# Designing a minibinder for a GST N-terminal domain-containing protein

A surface that mixes oily and charged side chains poses a chemical problem: a binder must cover the nonpolar parts without stripping water from charges it cannot pair. Our target, a GST N-terminal domain-containing protein from Hyphomicrobiales, offers such a surface, with aromatic rings and methionines among lysines and acids.

Target sequence: MGVGARCPRGSSARGPPHPADGGGRRRRGRTGRHHLSPERLRRRAHRIELPLRTRPLSPAIKWRRAMTSETFKPVIYLKENCPFCLKVRLFLLETGLASEVESRNFVPGTEQEETIRAELQSHLDKVSFPAAQLEPGRYIAESDDIIEFFAAKTGRDPAGMTVYRNYVDGVFAISMRLWKENMELKKAASAA

Starting binder, 64 residues built around two helices: GISDDEQREFDRFMYNQHDNIVDGEKELEKLKKKGDDSDKTKKKIEKIEKKIEKSYQEMFDNFF

Structure prediction before any mutation:
């Protein structure tokens, strides 16, 4: 069974890379923790903001915001060889923000993957990569949403970033098109 | 390796994502061909583009 032919996971003789993996790919987000409820979204969104309150800032509140907001280093969770993760890597490098985040990288099928997924499962309805902890307790996923957060925070515009745009509009877009066409060919071959 | 049932379920999932992409691209072509620059149409285009990218991400998340 080849890559992209019938199974995307390398469940080949190379070994079963995943701890929950007796048979593959579906445990993620199809059972148990499969959707964002309005209540869970509200709880996650409100955890960070409640300690800061909307009241006028006092010296102690300013100090606390500085300790929690300005000293917190966002964490970016990155899957090796993932085209969507590469969007985030390139954006952070081209903007000079790579040193302002903590990157936690993993190779699929390793204990690092298990550890990272275990952390994210309690904070995201569906674990996917890239993911980010933007502030204490505030987790998001989706590469473009992560990029939008940093772009808005820093005033940097992804549309003007040459390396980023060449990847997104070039190799990334071409790769997606080629995969789409490959799937069309495989469907046609299966029907013949 | 995986079982025949697991392979069929995976293929169905991947083909469904591919169908979502193809359908979304067809809808975008129709909207762009109309040339309507209204805010409503721009938001509809944005929504479809986001759905297409999400389908690609689902494919990659289950492939690697």
């Amino acid at each position: 069974m080849g890559v992209g032919a019938r199974c995307p996971r390398g469940s080949s003789a190379r070994g079963p890379p995943h701890p929950a993996d007796g048979g593959g790919r579906r445990r993620r987000g199809r059972t148990g923790r499969h959707h964002l409820s309005p209540e869970r979204l509200r709880r996650r969104a409100h955890r960070i903001e409640l300690p800061l309150r909307t009241r006028p800032l006092s010296p102690a509140i300013k100090w606390r915001r500085a300790m929690t907001s300005e000293t917190f280093k966002p964490v970016i969770y990155l899957k090796e060889n993932c085209p969507f993760c590469l969007k985030v890597r390139l954006f952070l490098l081209e903007t000079g923000l790579a040193s302002e985040v903590e990157s936690r990288n993993f190779v699929p099928g390793t204990e690092q993957e298990e550890t990272i997924r275990a952390e994210l499962q309690s904070h995201l309805d569906k674990v996917s990569f890239p993911a980010a902890q933007l502030e204490p307790g505030r987790y998001i996923a989706e590469s473009d949403d992560i990029i939008e957060f940093f772009a808005a925070k820093t005033g940097r515009d992804p549309a003007g970033m040459t390396v980023y745009r060449n990847y997104v509009d070039g190799v990334f877009a071409i790769s997606m098109r080629l995969w789409k066409e490959n799937m069309e060919l495989k469907k046609a071959a299966s029907a013949a | 390796g995986i079982s025949d049932d697991e392979q069929r379920e995976f293929d169905r999932f991947m083909y469904n994502q591919h169908d979502n992409i193809v359908d979304g691209e067809k809808e975008l072509e129709k909207l762009k061909k109309k040339g309507d620059d209204s805010d409503k149409t721009k938001k509809k285009i944005e929504k479809i583009e986001k759905k297409i990218e999400k389908s690609y991400q689902e494919m990659f998340d289950n492939f690697f």

Every structure and binding effect described here is computed, and none is measured. Each candidate is made from the working design, the best so far, and compared with it. All changes are in the binder.

## 1. E9L/F10S/I21M/K54I

This candidate alters three positions in helix 1 and one in helix 2. The starting design has no reliable placement on the target, so the old residues have no known partners. The changes appear detrimental to predicted binding. The candidate also lacks a dependable placement, leaving no contacts to explain the result.

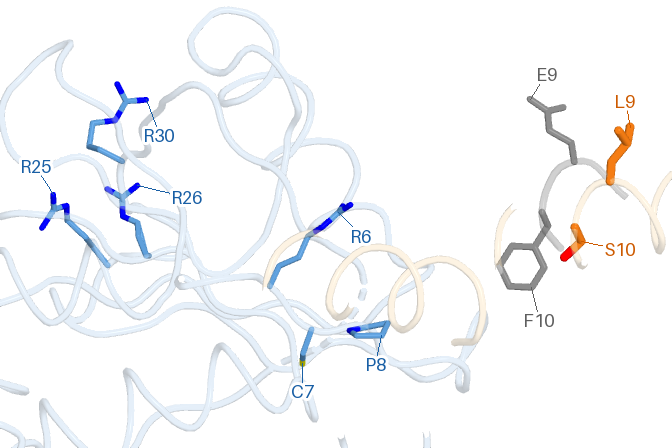
E9L/F10S near target Arg6, Arg25 and Arg26, with old side chains gray, new ones orange and target residues blue. Here and below, any dashes link polar atoms that lie close in one sampled model; the text counts only contacts that most of the models share.

## 2. K54R/F60W

Binder Lys54 and Phe60, both in helix 2, likewise have no known partners. From what the model says, K54R/F60W likely enhances binding, and it becomes the working design. The binder now has a defined position: Arg54 forms a salt bridge with target Glu142, and Trp60 rests against target Cys82, Pro83 and Trp179. A charge pair and a broader ring plausibly anchor the helix, though their shares cannot be separated.

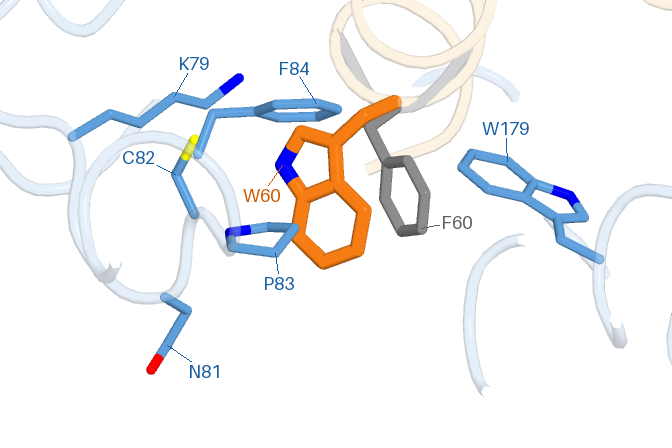
F60W with target Cys82, Pro83 and Trp179, the old binder overlaid on the new pose.

## 3. E29A/E53Q/D61G/N62I

Binder Glu53 lies against target Phe84, pairs with Lys87 and hydrogen-bonds to Ser143, but sits near the like-charged Asp144. Binder Asp61 pairs with target Lys79, while Glu29 and Asn62 have no lasting partners. Against the working design, the candidate's predicted hold is far looser. Its placement becomes uncertain. Two salt-bridging acids are gone and glycine tends to destabilize helices, but no single change can be blamed.

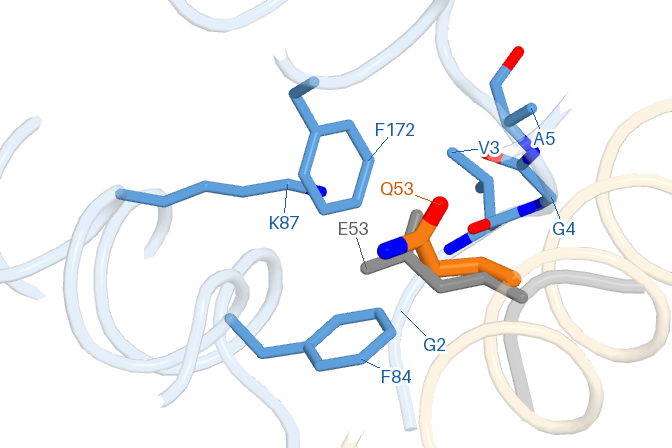
E53Q overlaid on the earlier pose, with target Phe84 and Lys87.

## 4. F10Q/H18Y/Y56E/F63Q

Binder His18 lies along target Lys180, Met183, Glu184 and Lys187, and Tyr56 covers target Met176 and Lys180; both also hydrogen-bond to backbone. Binder Phe63 touches target Trp179, and Phe10 has no regular contact. The set appears harmful to predicted binding. No clear docking survives, perhaps because Y56E puts a charge where a ring covered nonpolar surface.

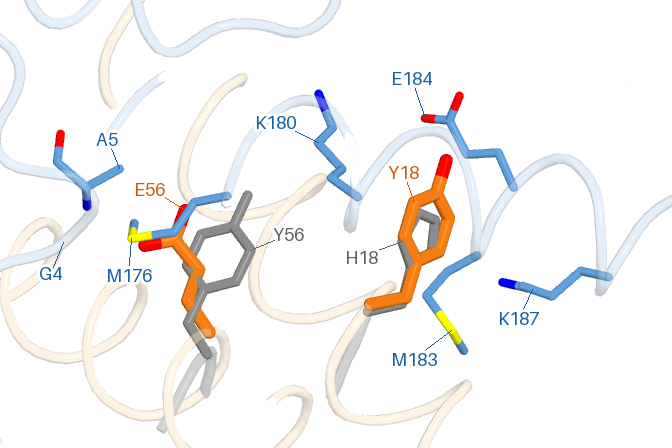
H18Y/Y56E overlaid on the earlier pose, with target Met176, Lys180 and Met183.

## 5. D19N/E29L/E53K/F64Q

Binder Asp19 pairs with target Lys187, and Glu53 with target Lys87. Binder Phe64 only grazes target Lys79, and Glu29 is free. The model suggests that this combination greatly diminishes binding. The binder has no settled position. Removing one salt bridge and reversing the charge beside target Lys87 is a plausible cause.

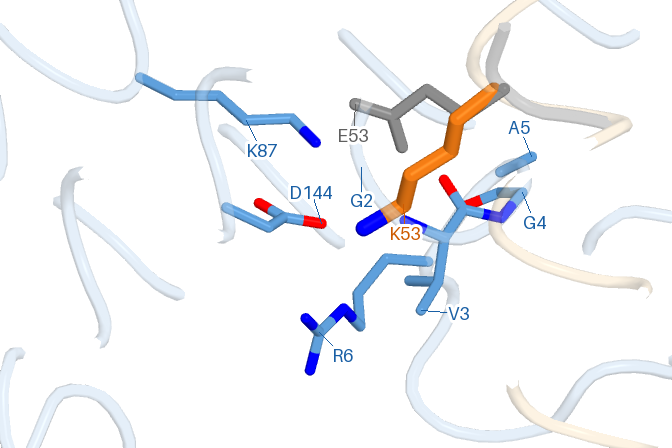
E53K overlaid on the earlier pose, with target Lys87 and Asp144.

## 6. E6M/E46M/W60F/F64Y

Binder Trp60 contacts target Cys82, Pro83 and Trp179, Phe64 brushes target Lys79, and neither glutamate has a lasting partner. The candidate's predicted hold is neither firmer nor looser, so the working design stays. In a shifted pose, Phe60 keeps those partners and adds target Lys79, Tyr64 reaches target Pro108, and the methionines remain unengaged. A smaller ring seems adequate at 60 in this company.

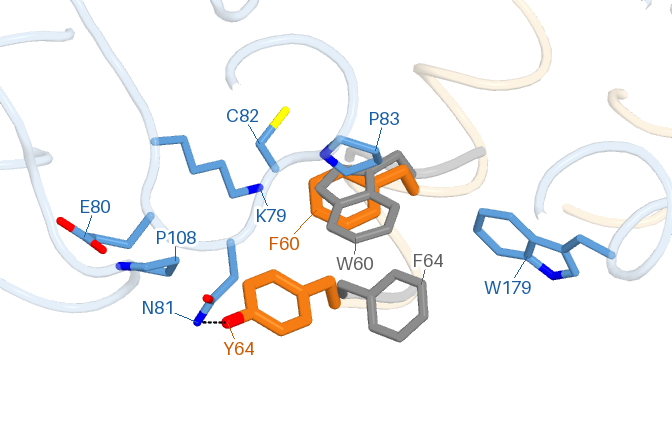
W60F/F64Y with target Lys79, Pro83, Pro108 and Trp179.

## 7. Y15D/M59W

Binder Tyr15 lies over target Met183, Lys186 and Lys187, hydrogen-bonding to Ser190 and the Lys186 backbone. Binder Met59 touches target Trp179 and Met183. The pair appears unfavorable for predicted binding. The docking becomes unreliable: aspartate may fail to replace the ring's packing, or tryptophan may crowd the target helix.

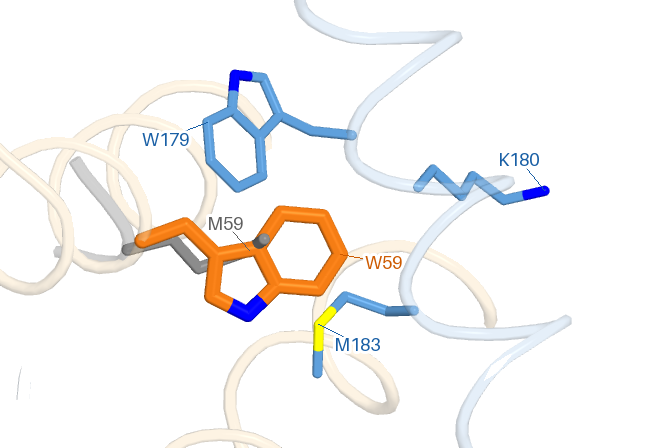
M59W with target Trp179, Lys180 and Met183.

## 8. V22L/E29V/E46F/E53Q

Binder Val22 skims target Lys180 and Glu184, Glu29 and Glu46 are free, and Glu53 sits between target Lys87 and Asp144. According to the model, these changes likely have little net effect on binding, and they are not kept. The pose moves, Leu22 meets target Lys180, and Val29 and Phe46 find no partners. Gln53 still touches target Phe84 and hydrogen-bonds to both Lys87 and Asp144, perhaps offsetting the lost salt bridge by relieving repulsion. Candidate 3's setback therefore probably involves its other changes.

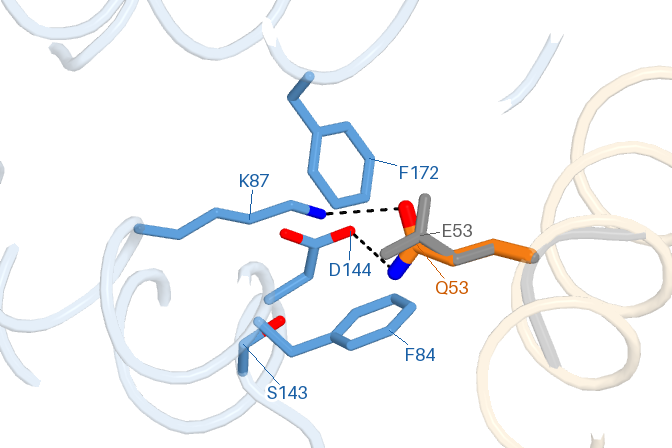
E53Q with target Phe84, Lys87 and Asp144, the old binder overlaid on the new pose.

## 9. E49L/Q57Y

Binder Gln57 rests on target Phe84 and hydrogen-bonds to the backbone of target Phe129, while Glu49 has no regular contact. The candidate's predicted hold is looser than the working design's. Its position is poorly defined, possibly because a rigid ring cannot fit where the flexible glutamine does.

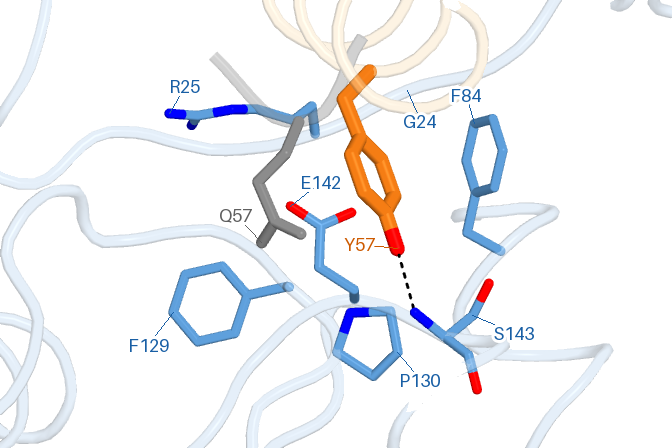
Q57Y with target Phe84, Phe129 and Glu142.

## 10. E29Y/K32R/E46L/R54I

Of these binder residues, only Arg54 has a lasting partner, target Glu142. The changes appear detrimental to predicted binding. No dependable placement remains. Isoleucine cannot form the salt bridge, which makes R54I the natural suspect, although it is not tested alone.

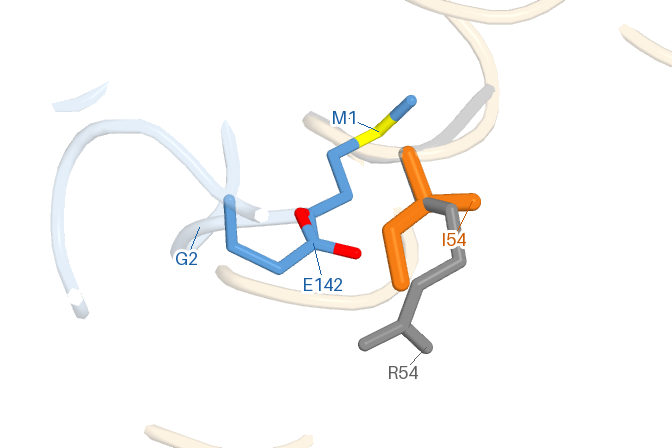
R54I overlaid on the earlier pose, with target Glu142.

## 11. Q57T

This lone change replaces the binder glutamine that touches target Phe84 and the Phe129 backbone. From what the model says, Q57T likely diminishes binding greatly. The binder loses its defined position. Threonine is polar too, but it is probably too short to reach these partners, and its branching suits helices less well.

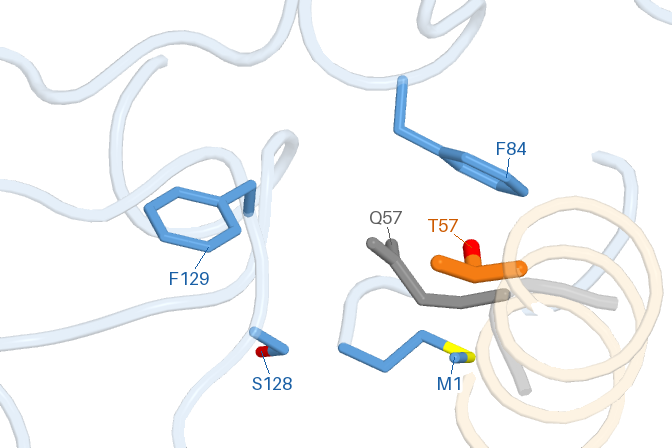
Q57T overlaid on the earlier pose, with target Phe84, Ser128 and Phe129.

## 12. H18K/E46S/E53M/Y56I

Binder His18 and Tyr56 both lie against the target helix bearing Lys180, Glu53 pairs with target Lys87, and Glu46 is free. The candidate's predicted grip is much looser. It finds no reliable placement. Two rings and a polar network disappear together, and the new Lys18 may be repelled by target lysines.

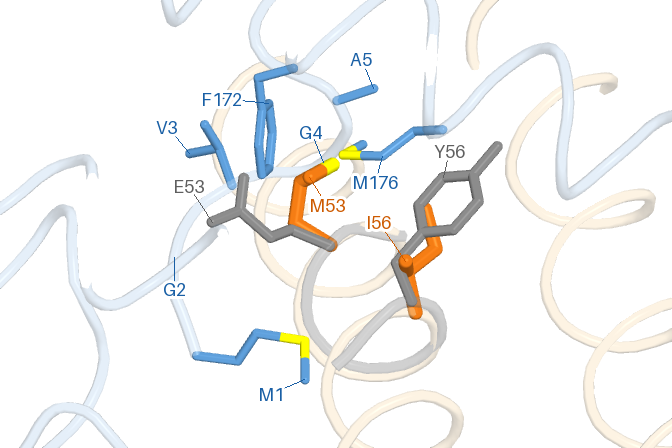
E53M/Y56I overlaid on the earlier pose, with target Phe172 and Met176.

## 13. Q57N/N62Q

Binder Gln57 spans target Phe84 and the Phe129 backbone, while Asn62 has no lasting partner. The exchange appears to weaken predicted binding. The docking is again uncertain. Asparagine keeps the amide but is one carbon shorter, suggesting that reach matters at 57.

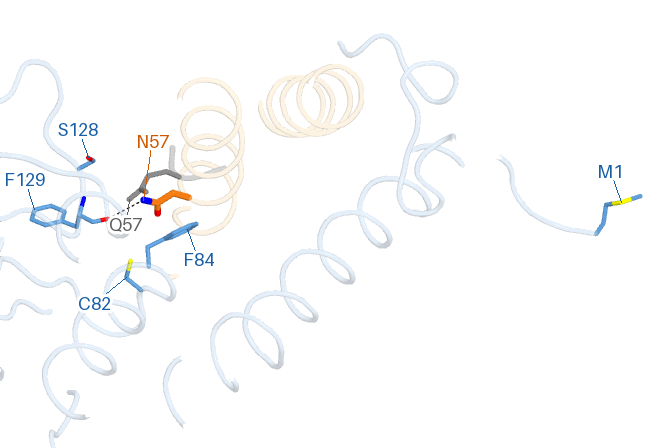
Q57N with target Phe84, Ser128 and Phe129.

## 14. M14L/Y15F/H18Y/F63E

Binder Met14 and Phe63 touch target Trp179, while Tyr15 and His18 pack and hydrogen-bond along the target helix from Lys180 to Ser190. The model indicates that this set likely enhances binding, and it becomes the working design.

In a shifted pose, Leu14 meets target Met183, and Glu63 both touches and hydrogen-bonds to target Trp179. Phe15 and Tyr18 keep their predecessors' packing partners without the hydrogen bonds. Covering methionine and the hydrocarbon stems of lysines may matter more here than those bonds. H18Y also occurs in candidate 4, a reminder that a group's outcome does not grade each member.

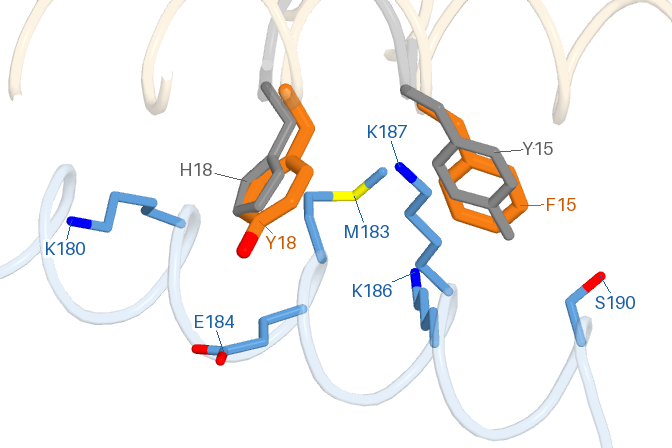
Y15F/H18Y with target Lys180, Met183, Lys186 and Lys187.

## 15. Q57R

Binder Gln57 still contacts target Phe84 and the Phe129 backbone. Judged against the working design, the Q57R candidate's predicted hold is about equal, and glutamine stays. The pose shifts, and Arg57 touches target Ala13 and Phe84 and pairs with Glu142. That gain may be cancelled by the nearby positive charge of target Arg14, the missing backbone bond and binder Trp60's lost contact with target Cys82.

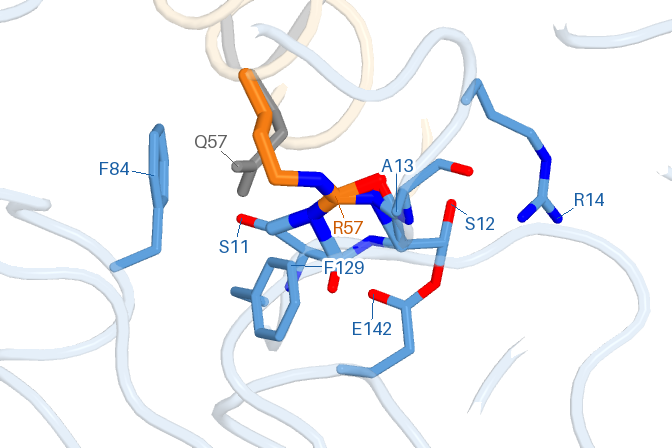
Q57R with target Arg14, Phe84 and Glu142, the old binder overlaid on the new pose.

## 16. M59A

Binder Met59 lies against target Trp179 and Met183. M59A appears highly beneficial to predicted binding and joins the working design.

Ala59 touches only Trp179, and the binder resettles so that Trp60 gains target Ser175 and Met176. Some contacts go: binder Phe15 with target Ser190, binder Glu25's packing on target Lys180, and binder Tyr56's backbone bond to target Met176. The small, helix-favoring alanine probably lets the surfaces fit better, consistent with the setback in candidate 7, which includes M59W.

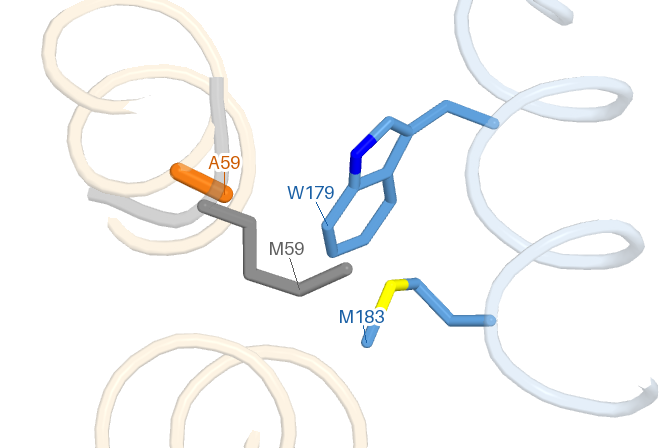
M59A with target Trp179 and Met183.

## 17. E25K/Y56F

Binder Glu25 forms a salt bridge with target Lys180, and Tyr56 covers target Met176, Trp179 and Lys180. By the model's account, the pair likely diminishes binding sharply.

Lys25 has no lasting partner, and in a shifted pose Phe56 leaves target Lys180 and gains Phe84 and Phe172. Binder Tyr18 and Ile21 gain target Trp179, and binder Glu53 gains target Phe172. However, binder Tyr18 and Asp19 lose target Lys187, and Trp60 loses target Ser175. The new packing seemingly cannot repay the broken charge pairs, though either change could drive the shift.

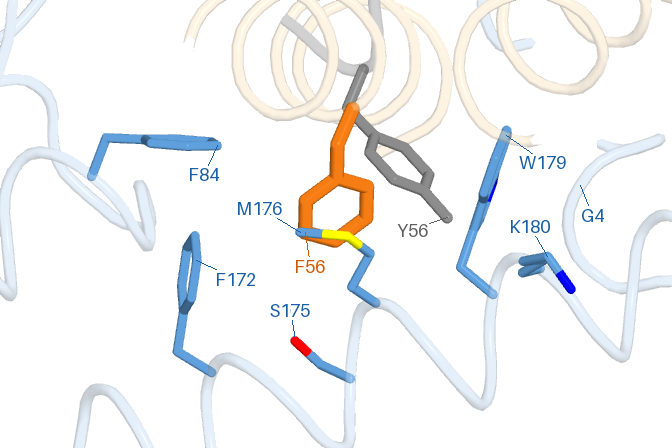
Y56F with target Phe84, Phe172, Met176 and Trp179.

## 18. L28K/K32R/E58W/D61W

Binder Glu58 pairs with target Lys126, and Asp61 with target Lys79; Leu28 and Lys32 have no regular contacts. The candidate's predicted hold is far looser than the working design's. No trustworthy placement remains, plausibly because bulky rings replace two salt bridges.

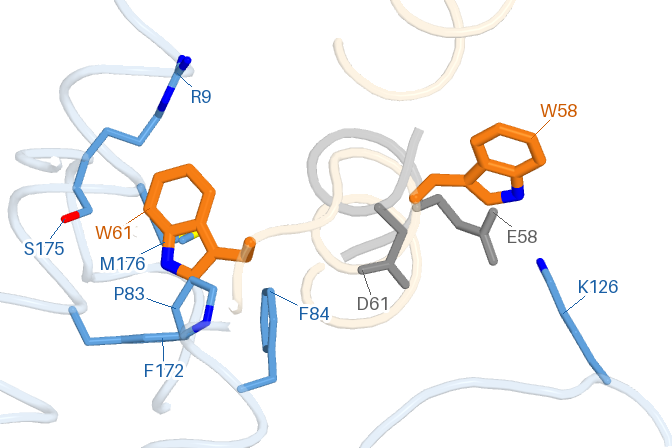
E58W/D61W overlaid on the earlier pose, with target Pro83, Phe84 and Lys126.

## What this target wants from a binder

The best design is candidate 16, carrying M14L/Y15F/H18Y/K54R/M59A/F60W/F63E. It is predicted to bind far better than the start, with a confidently modelled interface.

Final sequence: GISDDEQREFDRFLFNQYDNIVDGEKELEKLKKKGDDSDKTKKKIEKIEKKIERSYQEAWDNEF

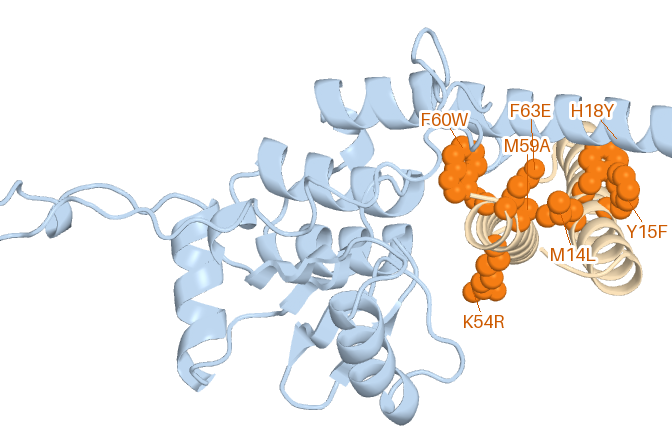
The final complex, target pale blue and binder pale orange, with side chains that differ from the start as orange spheres.

The predictions favor a nonpolar core. Binder Leu14 and rings at 15 and 18 cover target Met183, with the rings extending over neighboring lysines. Binder Tyr56 covers target Met176 and Trp179, a ring at 60 meets target Pro83 and Phe84, and binder Phe64 rests on target Trp179.

The clearest predicted preferences come from single changes. Position 59 favors a small side chain beside target Trp179. Position 57 favors a long, flexible, polar one that reaches target Phe84, either glutamine or arginine.

Around the core, the predictions favor complementary charges, although these are tested only in groups. Binder acids at 19, 25, 53, 58, 61 and 63 meet target Lys187, Lys180, Lys87, Lys126, Lys79 and Lys186, respectively, with glutamine also tolerated at 53. Binder Lys50 and Arg54 meet target Asp145 and Glu142.

They argue against bulk at 59, short or rigid residues at 57, acids in place of the rings at 15 and 56, and lysines facing the target's lysines. Added hydrophobic residues at positions without target contacts, such as 29 and 46, bring no evident predicted gain.